# Recognizing a predicted esterase from Chromobacterium violaceum

The starting design, a 93-residue minibinder, lays its β-sheet against a helix and strand of the target, a predicted α/β hydrolase-fold esterase from *Chromobacterium violaceum*. All structures and binding outcomes here are computed, not measured.

Target sequence: MIAHSLGCIAVAHYAQCRPDRIAGALLVAPADVERAFVPAELMNFAPVPRHPLPFPSKIVASSNDPFCKTARAARLAGYWQAPITWLQHAGHINADSGHQQWEEGWPLLRQLAWRAQRHLESRTVASATG

Starting binder: GEEMLDAFSAEVRALAARLGVEEIEEPPKPDEDDPDWVNVEFPIPLSALPRLRAAVRSFKAALDRRGYRAFASLLPNSDDPDSKNLLLVQVKQ

A model of the two together, with the target as the first chain:
């Protein structure tokens, strides 16, 4: 699964209800829904989940994302136990920031896909023995 | 609290020493958006990267024994010649 911005927060919430539906997640430019002056339509996403995600995950964050300070993104990585990869000056990592063809994304997706497959195999073995 | 800040500062200095960092120029500061958290960041030499995982594990374990939750993240450094060498450390009581 690949999620961007607010979608990263939605994936984290969905994982609380349906951890079995996600094999792995690439979480790109998570939005900080707990910062000051968040639009009212985003407040329903707070508080963000503060527990490990039950599947392999990786965060990709930008050093100058206007929607999430570096310390906040790093803290999400800590809560979710999702390793974080940083892009310098990548804005919000979207088409407007010039990331329509994102060269560093492919190795991250390949690595995450491999980890997700091993996670599914582990889950299947545990279910068979239990 | 002040006890948490003293413990954090002591463990951060120990972490820095393990990574070959003699001085940390900026003191630990409360997080602007969540003041229950205290942050510090400092550059580390690239030669410290092989030791980083073990050093962070020891740092987190020491704070955990005192009941404090800590995170460490390697960030890009805006003053790069050594991109992704800025270590951010965060603690909460």
């Amino acid at each position: 699964m690949i999620a961007h911005s607010l979608g990263c927060i939605a994936v984290a919430h969905y994982a609380q209800c349906r951890p079995d539906r996600i094999a792995g997640a690439l979480l790109v430019a998570p939005a900080d829904v707990e910062r000051a002056f968040v639009p009212a339509e985003l407040m329903n996403f707070a508080p963000v989940p503060r527990h490990p995600l039950p599947f392999p995950s990786k965060i990709v964050a930008s050093s100058n994302d206007p929607f999430c300070k570096t310390a906040r993104a790093a803290r999400l990585a800590g809560y979710w136990q999702a390793p974080i990869t940083w892009l310098q000056h990548a804005g919000h990592i979207n088409a407007d920031s010039g990331h329509q063809q994102w060269e560093e994304g492919w190795p991250l997706l390949r690595q995450l896909a491999w980890r997700a497959q091993r996670h599914l195999e582990s889950r299947t073995v545990a279910s068979a023995t239990g | 609290g002040e006890e948490m800040l003293d413990a954090f500062s002591a463990e951060v200095r120990a972490l820095a020493a393990r990574l070959g960092v003699e001085e940390i120029e900026e003191p630990p500061k409360p997080d602007e958006d969540d003041p229950d958290w205290v942050n510090v960041e400092f550059p580390i030499p690239l030669s410290a990267l092989p030791r980083l995982r073990a050093a962070v594990r020891s740092f987190k374990a020491a704070l955990d024994r005192r009941g404090y939750r800590a995170f460490a993240s390697l960030l890009p450094n805006s003053d790069d010649p050594d991109s992704k060498n800025l270590l951010l450390v965060q603690v909460k009581q």

Binder Trp37 and Phe71 rest on the target helix around Arg75 and Tyr79, while binder Leu75 and Pro76 cover target Trp86. In a binder loop, Asp31 pairs with target Arg75, and Glu32 and Asp33 with target Lys69. Each mutant is built on the incumbent, the best design so far, and compared with it.

## 1. E32R, D33N, F71M

Predicted binding is sharply reduced, and no reliable pose emerges. The substitutions remove both acidic partners of target Lys69 and the ring lying on target Arg75, Gly78 and Tyr79; either loss could matter.

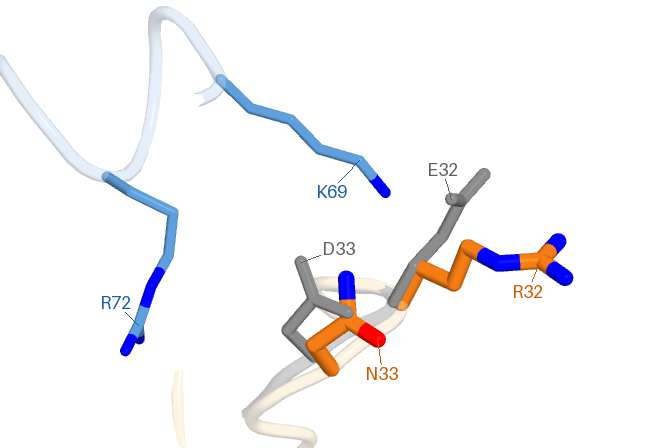
D33N and E32R overlaid on the earlier pose near target Lys69 and Arg72, with old side chains gray, new ones orange and target residues blue. Only one of the repeated predictions is pictured each time, with dashes for its possible hydrogen bonds; the discussion ignores those that don't recur across predictions.

## 2. D34Q, F71N

Computed binding goes down steeply, leaving the pose uncertain. Binder Asp34 only grazes target Arg72 and Arg75, so trading the well-packed Phe71 for a small polar amide is the likelier cause.

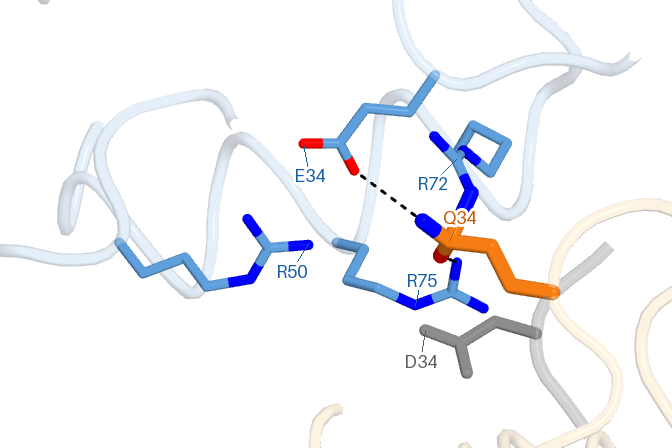
D34Q with target Arg72 and Arg75.

## 3. D31E, D33E, P76V

This mutant ranks far lower and has no dependable pose. Both acids keep their charge but lengthen, possibly misaligning their salt bridges, while valine replaces the rigid proline against target Trp86 and Gln88.

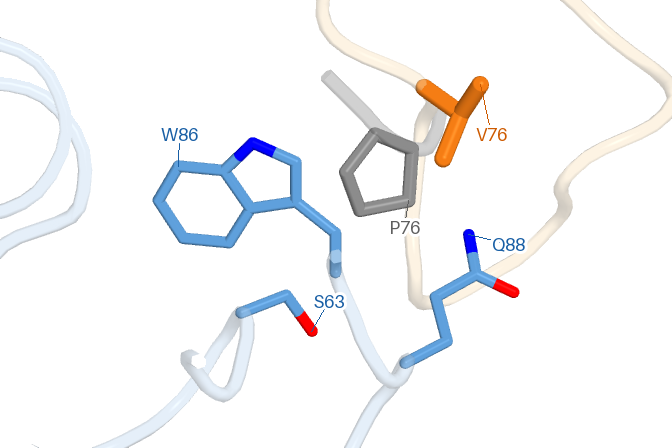
P76V overlaid on the earlier pose, with target Trp86 and Gln88.

## 4. D33S, F71A, L75M

These substitutions are expected to hurt badly, and the binder's placement becomes unclear. Serine cannot form a salt bridge with target Lys69, alanine offers the helix little surface, and flexible methionine replaces the leucine on target Thr70 and Trp86.

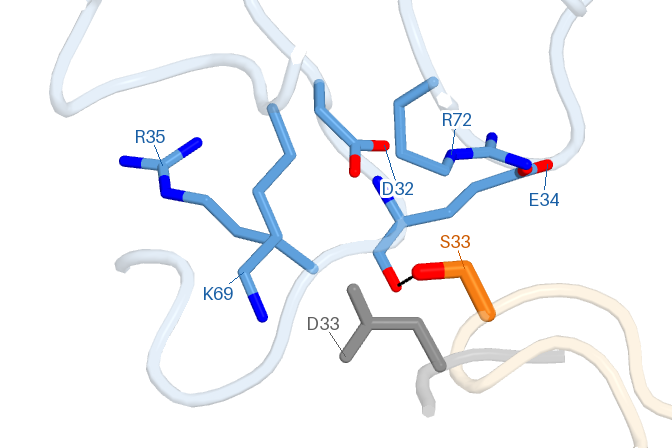
D33S with target Asp32, Lys69 and Arg72.

## 5. S73I, L74Y

Predicted binding is greatly reduced, with no trustworthy pose. Binder Ser73 skims target Ala74, and the backbone of binder Leu74 hydrogen-bonds to target Trp86. Bulkier side chains may disturb this close approach.

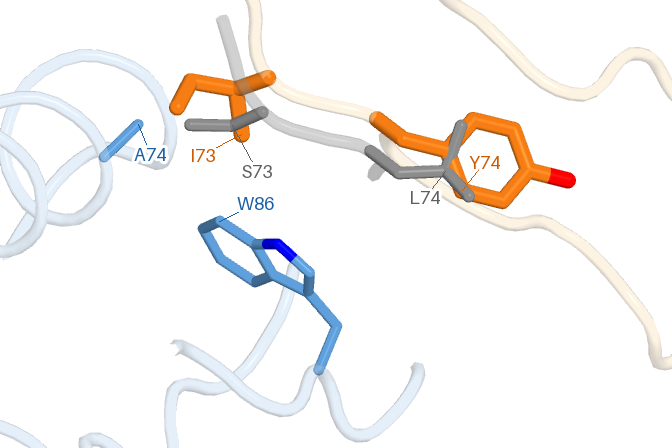
S73I and L74Y with target Ala74 and Trp86.

## 6. P27E, N39S

Computed binding goes up, and this mutant becomes the incumbent. Neither new residue holds a steady target contact, so any effect seems indirect. Binder Ser73 gains a hydrogen bond to target Trp86. Binder Glu32 loses its salt bridge, and binder Asp33 escapes the like charge of target Asp32.

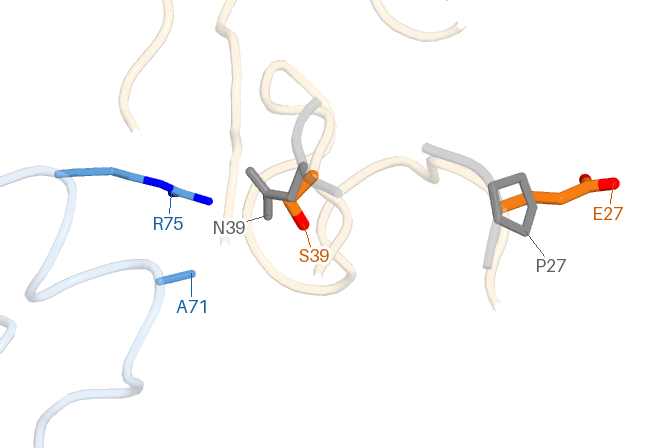
N39S and P27E with target Ala71 and Arg75.

## 7. E32P, S73T, N85K

The trio is expected to enhance affinity and is carried forward. Binder Thr73 keeps the hydrogen bond to target Trp86 and adds packing against it and Ala74, plausibly through its extra methyl group. The other positions make no lasting contact, though their contribution cannot be excluded.

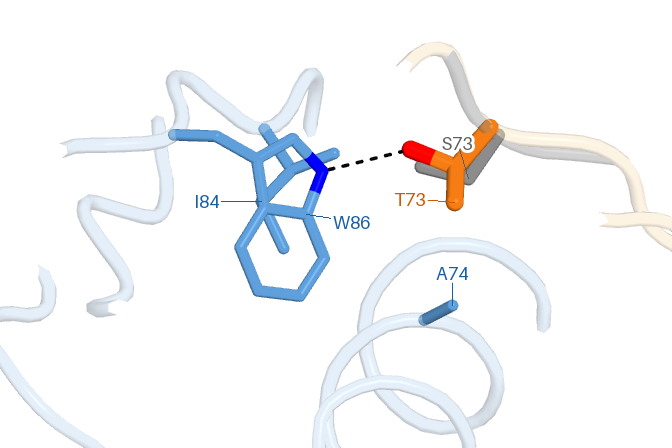
S73T with target Ala74, Ile84 and Trp86.

## 8. D33Y, W37Y, L88M

The mutant ranks much lower, without a credible pose. It gives up the salt bridge to target Lys69 and alters the packing on target Arg75, Tyr79 and Ala71 all at once, so the cause is unresolved.

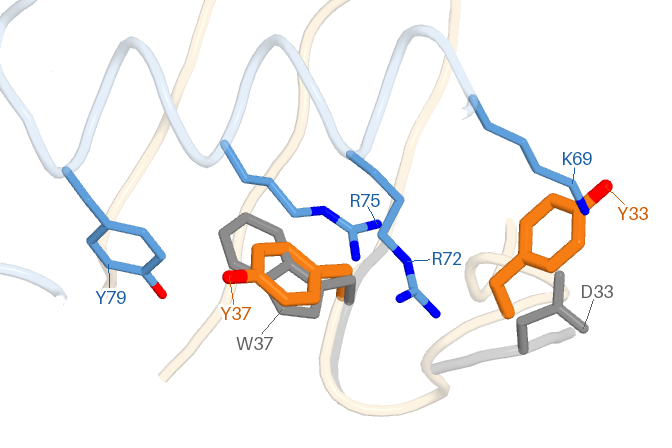
D33Y and W37Y overlaid on the earlier pose, with target Lys69, Arg75 and Tyr79.

## 9. F71D, L75Y, K92V

Computed binding goes far down, and the pose is indeterminate. Aspartate puts a charge where a ring covered the target helix, and tyrosine may crowd target Thr70 and Trp86. Binder Lys92 had little contact to lose.

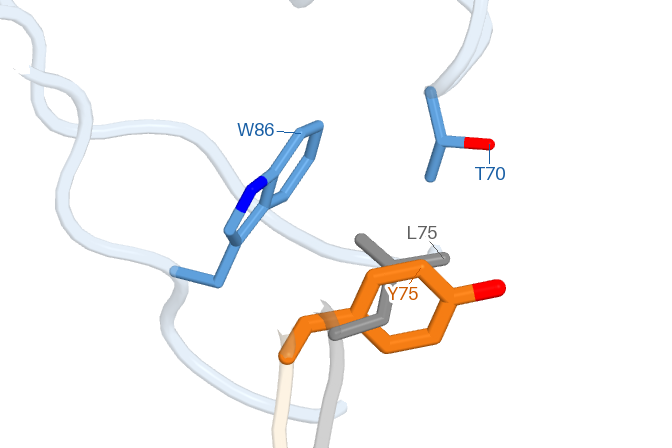
L75Y overlaid on the earlier pose, with target Thr70 and Trp86.

## 10. D31W, F71Y, S78H

This set is expected to reduce affinity severely and yields no settled pose. Position 71 stays aromatic, but the binder loses the acid paired with target Arg75 and the serine hydrogen-bonded to target Gln88.

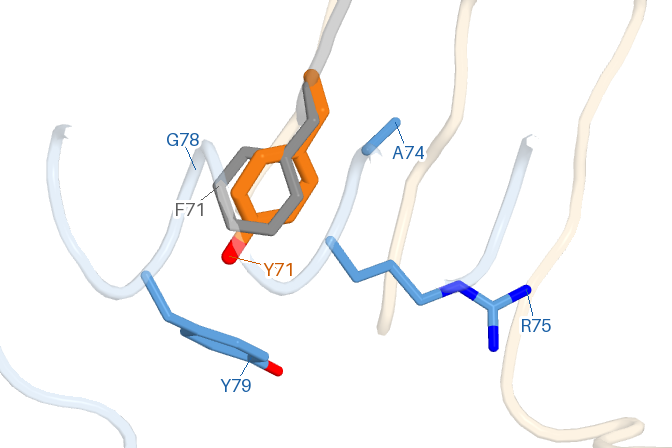
F71Y overlaid on the earlier pose, with target Arg75, Gly78 and Tyr79.

## 11. K92Y

This substitution alone is expected to hurt greatly, and the pose becomes unreliable. Binder Lys92 merely brushes target Tyr79, so the contacts do not explain the drop.

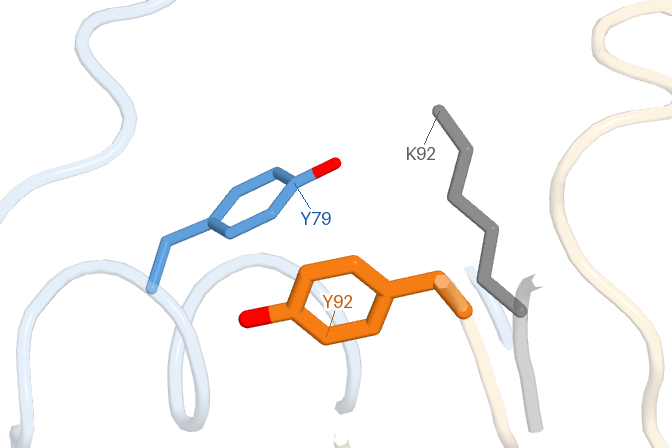
K92Y with target Tyr79.

## 12. W37L

Predicted binding is improved, giving a new incumbent. Tryptophan lay on target Arg75 and Tyr79; leucine lies on Arg72 and Arg75, whose aliphatic stems can suit a nonpolar partner.

The smaller side chain seems to let the interface resettle. Binder Asp31 switches from target Arg75 to Arg72, Asp33 leaves target Lys69 for Ala36, Leu87 reaches target Thr70, and Thr73 lifts off target Ala74.

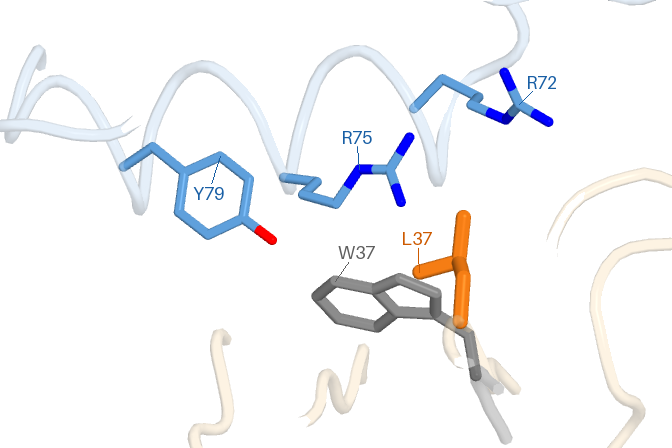
W37L with target Arg72, Arg75 and Tyr79.

## 13. D31Q, R69M, P76G

Computed binding goes down heavily, and no convincing pose remains. Glutamine removes the charge paired with target Arg72, methionine replaces the arginine resting on target Tyr79, and glycine leaves no side chain for target Trp86 and Gln88.

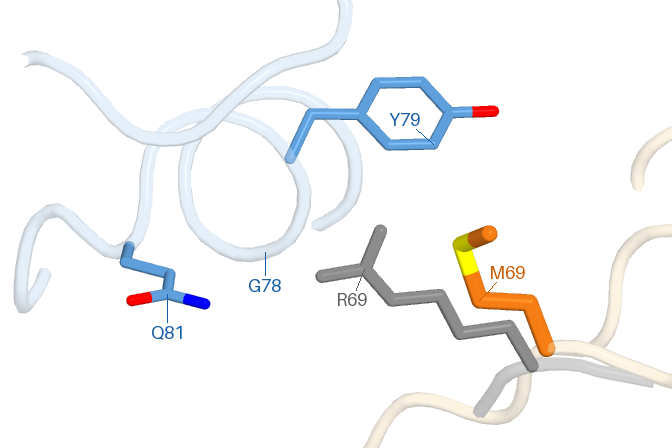
R69M overlaid on the earlier pose, with target Gly78 and Tyr79.

## 14. D31Y, L37I, R69K

The combination ranks far lower, its pose undefined. Losing the salt bridge to target Arg72 is a plausible cause, though even the conservative substitutions reshape side chains that rest on the target helix.

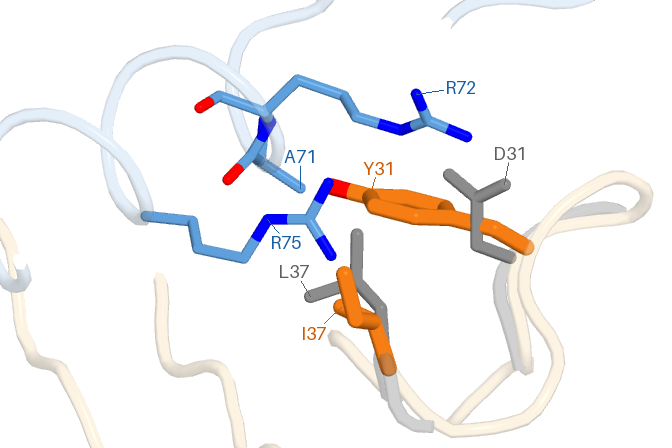
D31Y and L37I overlaid on the earlier pose, with target Ala71, Arg72 and Arg75.

## 15. S39F, P45S, V91E

These substitutions are expected to help, and the mutant takes over as incumbent. Where valine simply leaned on target Arg75 and Tyr79, binder Glu91 forms a salt bridge with the first and both hydrogen-bonds to and packs on the second. Binder Phe39 covers target Ala71, which serine hardly reached.

Both gains may contribute. Binder Ser45 stays clear of the target, and binder Leu75 loses touch with target Thr70.

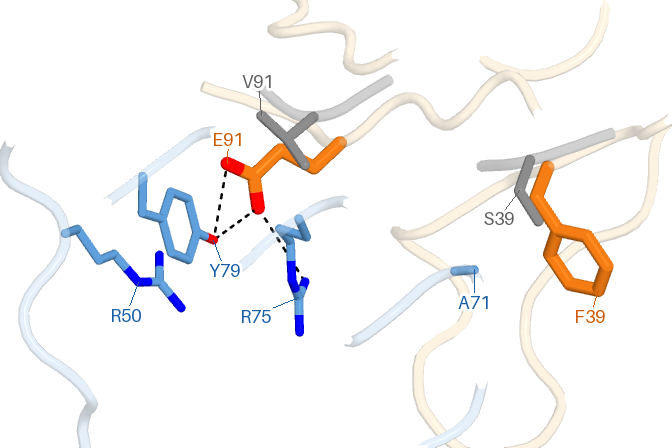
V91E and S39F with target Ala71, Arg75 and Tyr79.

## 16. F39E, L74G, L87F

Predicted binding is strongly reduced. The new residues keep their predecessors' partners, target Ala71, Trp86 and Thr70 respectively. However, binder Arg69 loses its hold on target Gly78 and Tyr79, and binder Pro76 leaves target Trp86 while gaining a backbone hydrogen bond to Gln88. A charge against alanine, or a strand loosened by glycine, could be responsible.

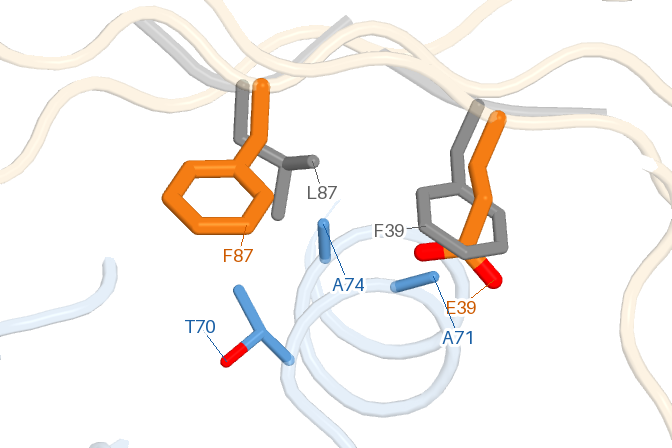
L87F and F39E with target Thr70, Ala71 and Ala74.

## 17. L37D, T73Y

The pair is expected to reduce affinity drastically, with no well-defined pose. Aspartate might attract target Arg75 but sacrifices nonpolar packing on it. Tyrosine is probably too large for threonine's niche between target Ala74 and Trp86.

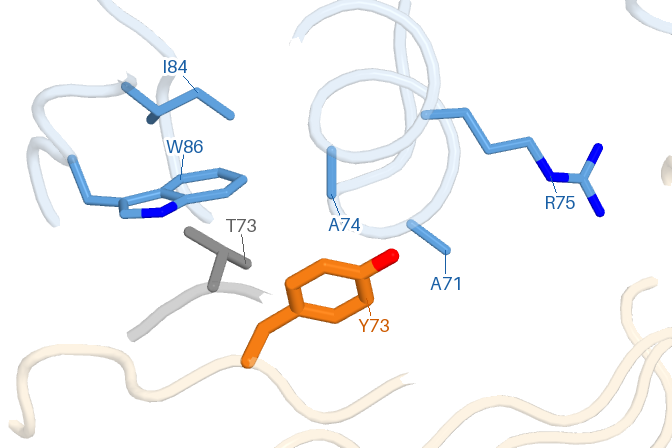
T73Y with target Ala74 and Trp86.

## 18. E3P, P32D

Predicted binding is essentially unchanged, so the incumbent stays. Binder Asp32 forms a salt bridge with target Lys69, which proline scarcely touched, while position 3 makes no steady contact. The bridge may be worth little, or a proline in the binder's helix may offset it.

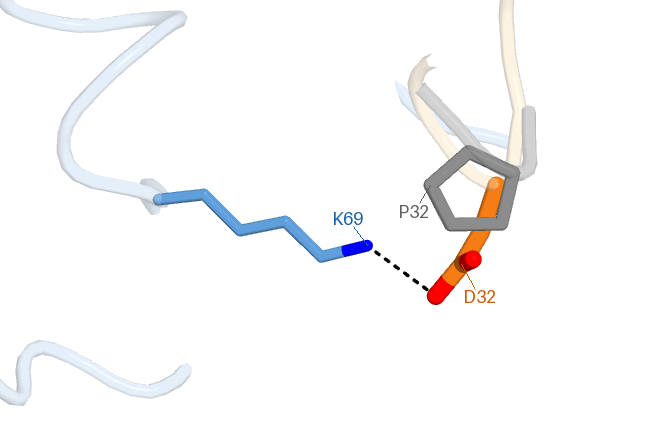
P32D with target Lys69.

## What the target wants

The best design is mutant 15, which carries P27E, E32P, W37L, N39F, P45S, S73T, N85K and V91E. It ranks far higher than the start and has a confidently predicted interface.

Final binder: GEEMLDAFSAEVRALAARLGVEEIEEEPKPDPDDPDLVFVEFPISLSALPRLRAAVRSFKAALDRRGYRAFATLLPNSDDPDSKKLLLVQEKQ

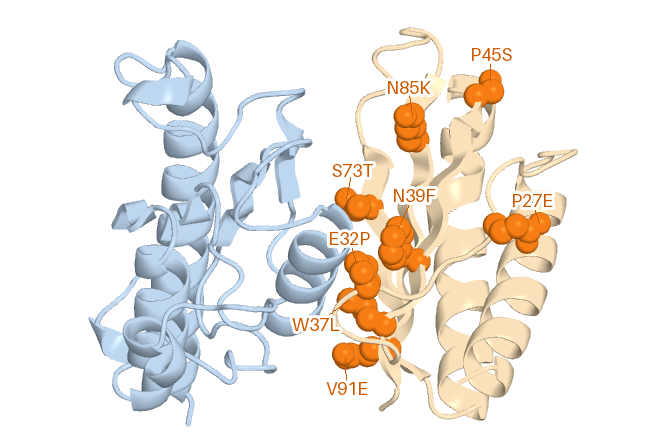
The final complex, with the target pale blue, the binder pale orange and side chains that differ from the start as orange spheres.

The predictions favor nonpolar cover for the target helix: binder Phe71 over Arg75, Gly78 and Tyr79, Leu37 on Arg75, Phe39 and Val89 on Ala71, and Leu87 on Thr70. Target Trp86 suits a small hydroxyl-bearing residue at binder position 73, with Leu75 and Pro76 packed alongside.

Around this core, they favor binder acids facing the target's arginines, with Asp31 at Arg72, and Asp34 and Glu91 at Arg75. Binder Arg69 hydrogen-bonds to the backbone of target Gly78 and rests on Tyr79. A salt bridge to target Lys69 appears dispensable.

The predictions argue against tyrosine at binder position 92. They also discourage replacing Phe71, Asp31 or Pro76, or enlarging position 73 beyond threonine, although those substitutions appear only in combination with others.